# Reshaping a helical minibinder against a Colwelliaceae acetyltransferase

The target was an acetyltransferase from the Colwelliaceae, possibly a single domain of the full protein, and the starting design was a 92-residue helical minibinder. None of these binders was made or tested, so every structure and binding effect described here is a computed prediction.

Target sequence: MLTDEKVTIGFRQAQQSDIGYLLQLRKASMGEHLIAAGLDLSDQQHLARVNEFFADSTIILMNNEPIGLIKIAVLANKLHIRQLQIIPIHQGKGIGGKVLALIKRKAKELKLPITLNVLLANPVISLYLRHGFVVTGQNEVEYQMRWLQ

Starting binder: GEGNLMVLLMNVQITRLYKETKQKAKDDGDNAAASAEADRLYRERKAAYRDFERQHQQAEDDGDDARVDALEEDMFDIQKRIWRQLLAIYQN

The binder met the target with its first and third helices. Helix 1 lay across the target's strands, placing Leu5 against target Phe11 and Thr58, Leu8 against Phe11 and Arg12, and Leu9 against Ile72. Farther along, binder Gln13 and Arg16 made a hydrogen bond and a salt bridge, respectively, with target Asp56.

Helix 3 faced the target helix carrying Lys106, Glu109 and Leu110. Binder Phe76 rested on those residues, flanked by salt bridges from Glu73 to target Lys106 and from Lys80 to target Glu109.

Each variant was built on the best design so far, the current lead, and compared with it. Substitutions always refer to the binder.

## 1. Leu5Val

Once the binder acquired Leu5Val, the complex was predicted to be far less stable. Leu5 had sat against target Phe11 and Thr58, but with valine there was no reliable docked structure to inspect. Valine is shorter and less comfortable in a helix, so it may have failed to reach this hydrophobic patch. The starting design remained the lead.

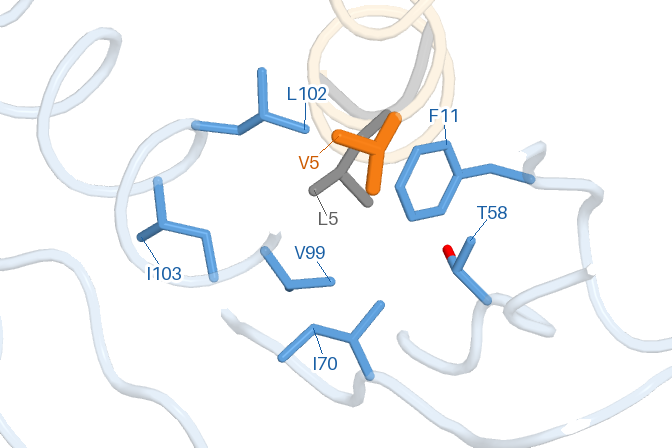
Leu5Val near target Phe11, Thr58 and Leu102, with the old side chain in gray, the new one in orange and target residues in blue. Here and below, any dashes link polar atoms that lie close in one sampled model; a bond that most other predictions lack is treated as absent in the text.

## 2. Leu5Trp

Relative to the current lead, Leu5Trp made the modelled interaction weaker. Tryptophan kept leucine's contacts with target Phe11 and Thr58 and reached Ile70 and Ile103 as well. However, binder Leu8 came away from target Phe11 and Arg12, and Lys80 lost its salt bridge to target Glu109. The bulky ring probably gained its contacts at the expense of the surrounding fit, and leucine stayed.

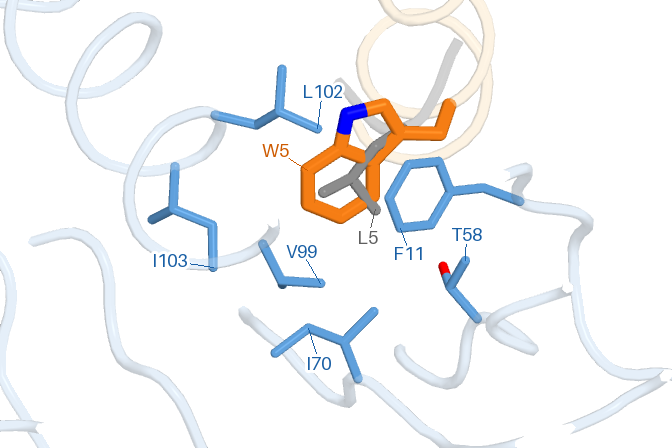
Leu5Trp among target Phe11, Thr58, Ile70 and Ile103.

## 3. Met6Phe

The prediction for Met6Phe was a better binder. Methionine had touched only target Lys106, while phenylalanine also reached Leu79 and Ile103, where a strand meets a helix. Binder Leu5 picked up target Leu102, although the Lys80 salt bridge was lost. In this background, the rigid nonpolar ring plausibly filled the hydrophobic space more fully. This variant became the current lead.

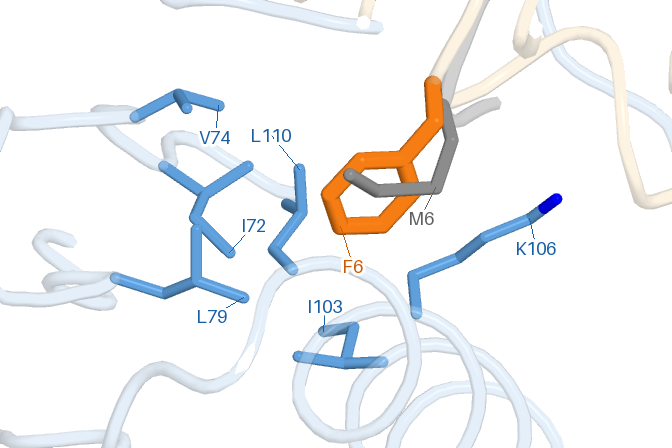
Met6Phe beside target Leu79, Ile103 and Lys106.

## 4. Glu73Pro/Phe76Leu/Arg84Leu

In the computational screen, Glu73Pro/Phe76Leu/Arg84Leu was predicted to weaken binding sharply. All three sites lay on helix 3. Pro73 gave up the salt bridge to target Lys106, Leu76 held Lys106 and Leu110 but lost Glu109, and Leu84 made no lasting contact where arginine had only grazed the target.

Helix 1 also lost contacts, including binder Met10 with target Val74. Proline can disrupt a helix, which makes it a suspect, but the three effects could not be separated. None was kept.

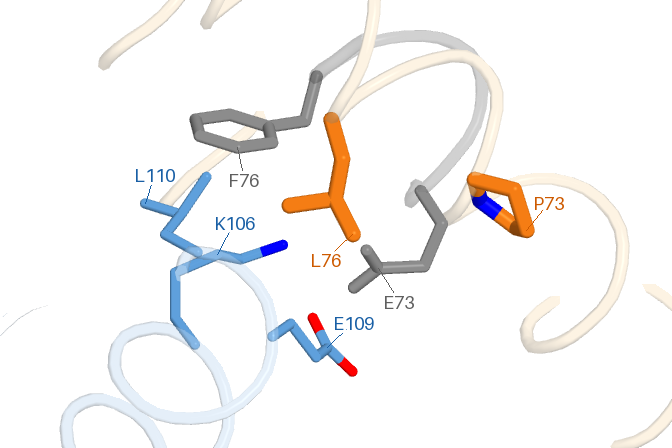
Phe76Leu and Glu73Pro near target Lys106, Glu109 and Leu110, with the old binder laid onto the new pose.

## 5. Leu9Val/Gln13Asn/Lys46Gln

Think of Leu9Val/Gln13Asn/Lys46Gln as a predicted upgrade to binding. Val9 still touched target Ile72. Asn13 preserved glutamine's packing and backbone hydrogen bond with target Val74, and added contact with Ala73. Position 46, on helix 2, had no stable target contact before or after.

Elsewhere, binder Met10 reached target Leu110 and the Lys80 salt bridge returned, though Glu2 lost one with target Arg105 and Arg16 came near the like-charged target Arg82. Shorter side chains may have let helix 1 settle more snugly against the strand, but no single substitution could be credited. All three went into the new lead.

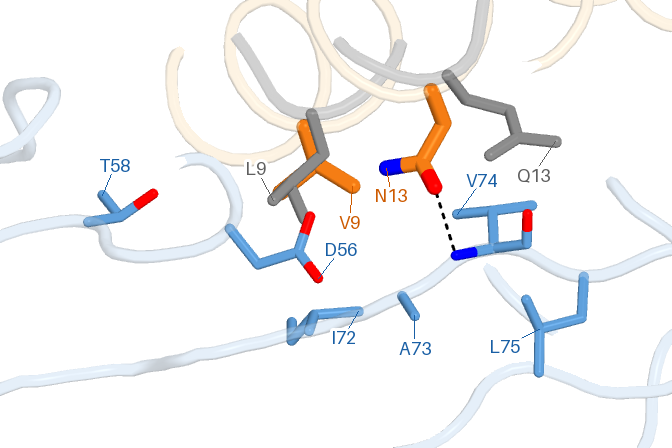
Gln13Asn and Leu9Val along target Ile72, Ala73 and Val74.

## 6. Phe6Met/Gln58Glu/Lys80Ala

With Phe6Met/Gln58Glu/Lys80Ala, the complex was expected to be about as stable as before. Met6 kept target Lys106 but let go of Ile72, Leu79 and Ile103. Ala80 lost the salt bridge to target Glu109 and only brushed Leu110, while binder position 58 stayed out of the interface. Binder Glu2 gained contact with target Leu102, but the contacts did not really explain why the losses cost so little. The lead was unchanged.

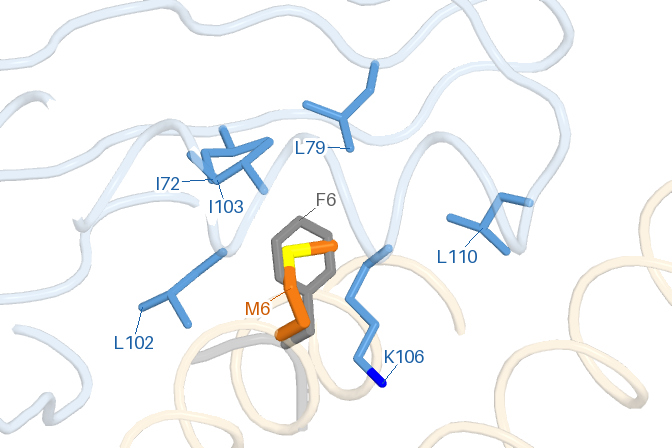
Phe6Met near target Ile72, Leu79, Ile103 and Lys106.

## 7. Phe6Met

Against the current lead, Phe6Met alone made the predicted interaction neither stronger nor weaker. Methionine again touched only target Lys106, but binder Leu5 now reached target Ile103, Glu2 met Leu102 and Lys80 leaned on Glu109. These neighbors may have compensated for the missing ring. Phenylalanine's earlier advantage therefore seemed to depend on the surrounding sequence, which had since changed. The lead kept Phe6.

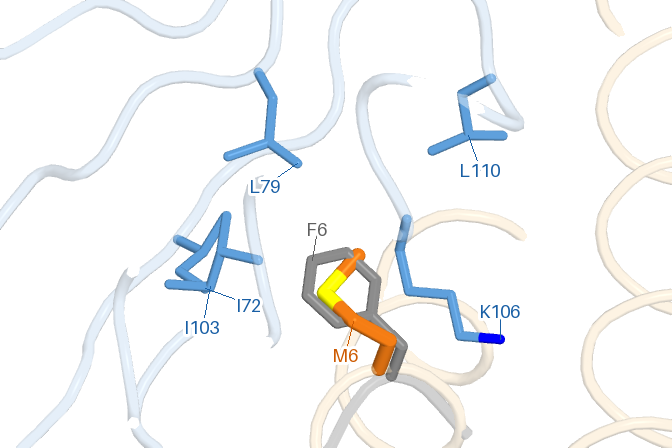
Phe6Met with target Leu79, Ile103 and Lys106.

## 8. Leu5Met/Phe6Trp/Lys80Arg

Leu5Met/Phe6Trp/Lys80Arg came out as probably a much worse binder. Met5 held target Phe11 but lost Thr58 and Leu102. Trp6 retained phenylalanine's contacts and added a hydrogen bond to the backbone of target Leu102. Arg80 traded the salt bridge with target Glu109 for a backbone hydrogen bond, and binder Met10 lost target Leu110.

A poorer fit at position 5 would agree with the earlier variants there, though crowding by tryptophan was also possible. The combination was dropped.

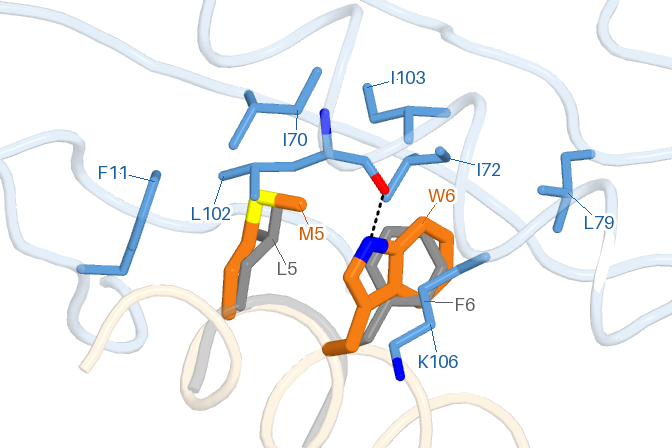
Phe6Trp and Leu5Met near target Phe11, Ile72, Leu79 and Leu102.

## 9. Leu8Ile/Phe76His/Leu87Phe

In the screen, Leu8Ile/Phe76His/Leu87Phe was predicted to weaken binding greatly. Ile8 kept target Phe11 and Arg12 and added Gln13, and Phe87 touched the target's loop residue Ala76 just as leucine had. The clearest loss was at binder His76, which retained target Lys106 but neither Glu109 nor Leu110. That suggested a culprit, though the other two substitutions could also have contributed. The lead stood.

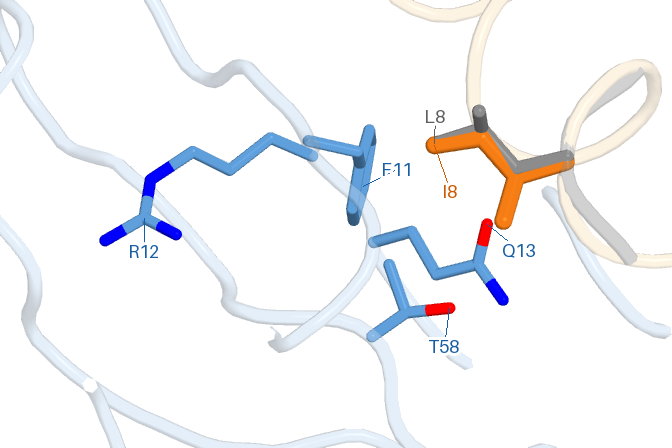
Leu8Ile beside target Phe11, Arg12 and Gln13.

## 10. Arg84Tyr

Arg84Tyr amounted to a neutral substitution for predicted binding. Arginine had made a hydrogen bond to the backbone of target Glu109. Tyrosine bonded to the backbone of Leu110 instead and rested against that residue, while binder Trp83 regained target Ala76. One modest contact at the end of the target helix seemingly replaced another, and Arg84 was retained.

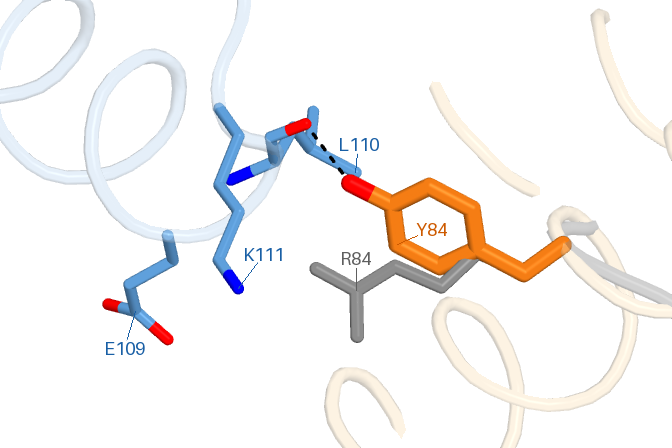
Arg84Tyr next to target Glu109, Leu110 and Lys111.

## 11. Phe6Tyr/Glu73Gln/Phe76Val

When the binder took on Phe6Tyr/Glu73Gln/Phe76Val, the modelled complex became much less stable. Tyr6 made a hydrogen bond to the backbone of target Leu102 and still touched Lys106, but left Ile72, Leu79 and Ile103. Its hydroxyl may have steered the ring away from those nonpolar residues.

Gln73 lost the salt bridge to target Lys106, along with an unfavorable closeness to Glu109, and Val76 hardly reached Lys106. With both helices losing contacts, the cost could not be assigned to one site. Nothing was carried forward.

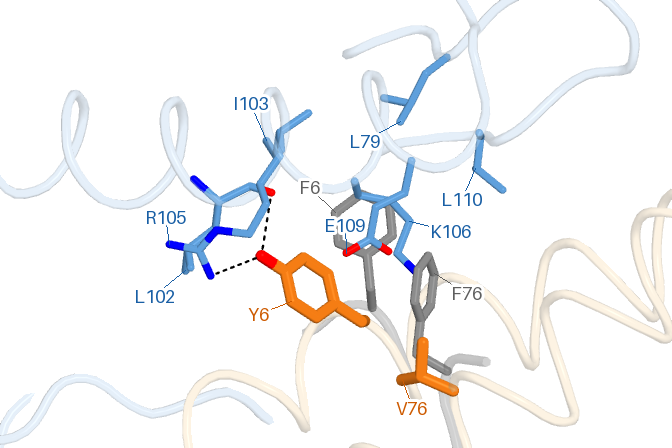
Phe6Tyr and Phe76Val near target Leu102, Lys106, Glu109 and Leu110.

## 12. Glu2Lys/Phe6His/Arg16Ile

Compared with the current lead, Glu2Lys/Phe6His/Arg16Ile made the computed interaction far weaker. No dependable binding pose emerged, leaving only the old contacts to reason from. Glu2 had been marginal, but histidine brought polarity to Phe6's hydrophobic site, and isoleucine could not reproduce Arg16's salt bridge with target Asp56. Either change might have loosened helix 1, and the variant was set aside.

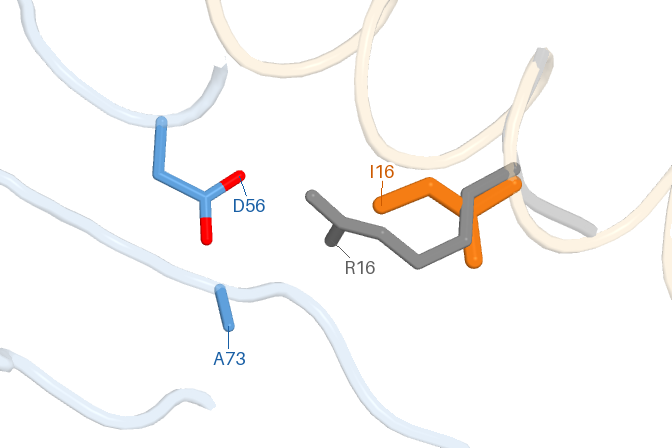
Arg16Ile near target Asp56 and Ala73, with the variant laid onto the earlier design's pose.

## 13. Phe76His

On its own, Phe76His was predicted to give a worse binder. Histidine again held target Lys106 and lost Glu109 and Leu110, and binder Trp83 moving onto Leu110 did not make up for it. A smaller, polar ring probably covers leucine and the aliphatic stems of lysine and glutamate less well. The decline was milder than in variant 9, suggesting that the other substitutions there had added to it. Phe76 stayed.

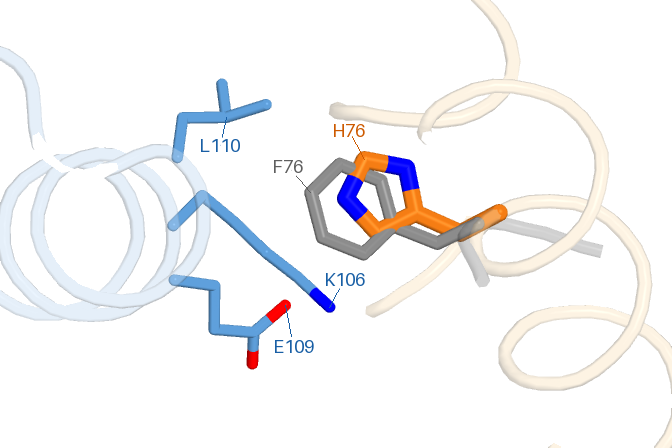
Phe76His against target Lys106, Glu109 and Leu110.

## 14. Arg84Phe

In the screen, Arg84Phe was predicted to leave binding essentially unchanged. Phenylalanine gave up the hydrogen bond to target Glu109's backbone and rested on Leu110, while binder Lys80 added packing against Glu109. Taken with the tyrosine result, this implied that position 84 needed neither a charge nor a hydrogen bond. The lead kept arginine.

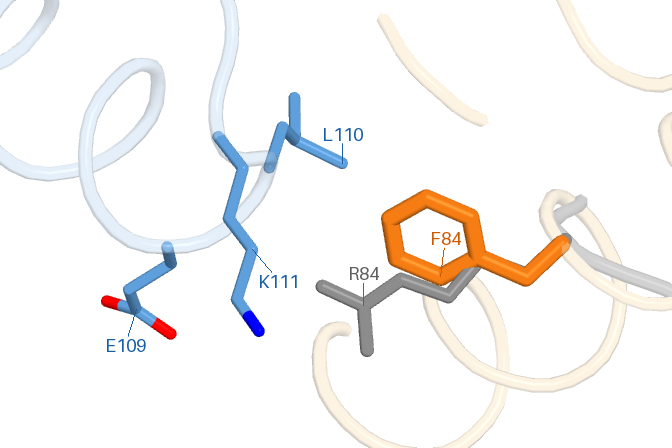
Arg84Phe beside target Glu109, Leu110 and Lys111.

## 15. Glu2Phe

Think of Glu2Phe as neutral for predicted binding. Glutamate had only skimmed target Ile9, Phe11 and Leu102, whereas phenylalanine lay against them and reached Lys98 and Val99. Binder Glu73 also gained a salt bridge to target Arg105. The contacts did not explain the lack of benefit, although a residue so near the chain's start may be too mobile to contribute much. Glu2 was retained.

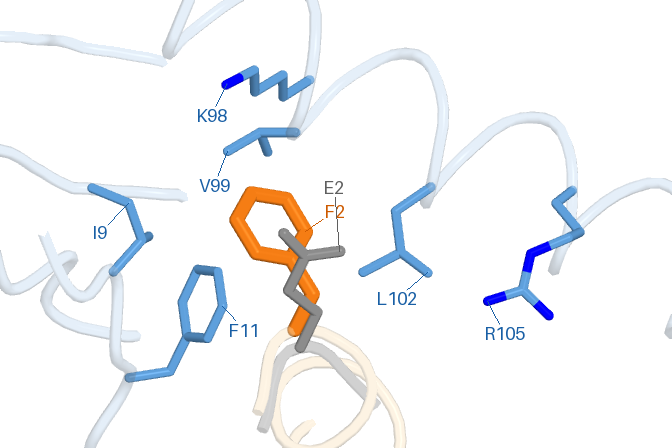
Glu2Phe among target Ile9, Phe11, Val99 and Leu102.

## The final design

The best design was variant 5, carrying Met6Phe/Leu9Val/Gln13Asn/Lys46Gln. It was predicted to bind far better than the starting design, with a confidently modelled interface.

Final binder: GEGNLFVLVMNVNITRLYKETKQKAKDDGDNAAASAEADRLYRERQAAYRDFERQHQQAEDDGDDARVDALEEDMFDIQKRIWRQLLAIYQN

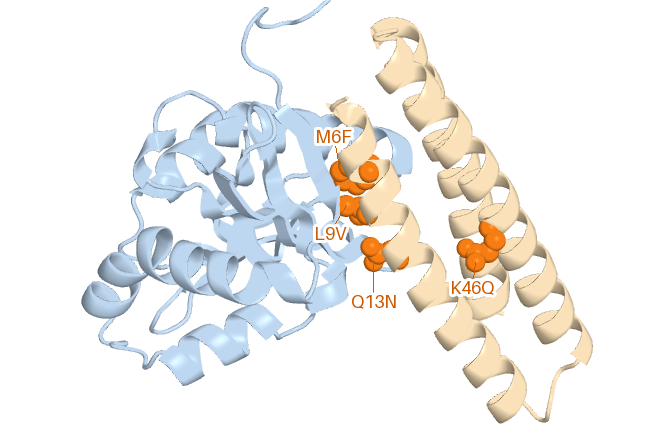
The final complex, with the target in pale blue, the binder in pale orange and side chains that differ from the start as orange spheres.

## What this target wants

The predictions favored well-fitted hydrophobic side chains on both contacting helices. The clearest preferences were leucine at binder position 5, against target Phe11, Thr58 and Leu102, and phenylalanine at position 76, across target Lys106, Glu109 and Leu110. Position 6 suited phenylalanine, reaching toward target Leu79 and Ile103, although methionine did about as well in the final background.

Along the target strand from Ile72 to Val74, compact Val9 and hydrogen-bonding Asn13 were favored as part of a group with Gln46. The salt bridges from binder Arg16 to target Asp56 and from Glu73 to target Lys106 look worth keeping, though neither was changed alone. Positions 2 and 84 accepted aromatics without predicted gain, and Lys80's salt bridge appeared dispensable in one combination.

The predictions argued against valine or tryptophan at position 5 and histidine at 76. With less certainty, since they came only in combinations, they also disfavored smaller aliphatic residues at 76, larger or more polar rings at 6, and proline at 73. Extra contacts were no guarantee of better predicted binding, especially when the neighbors lost theirs.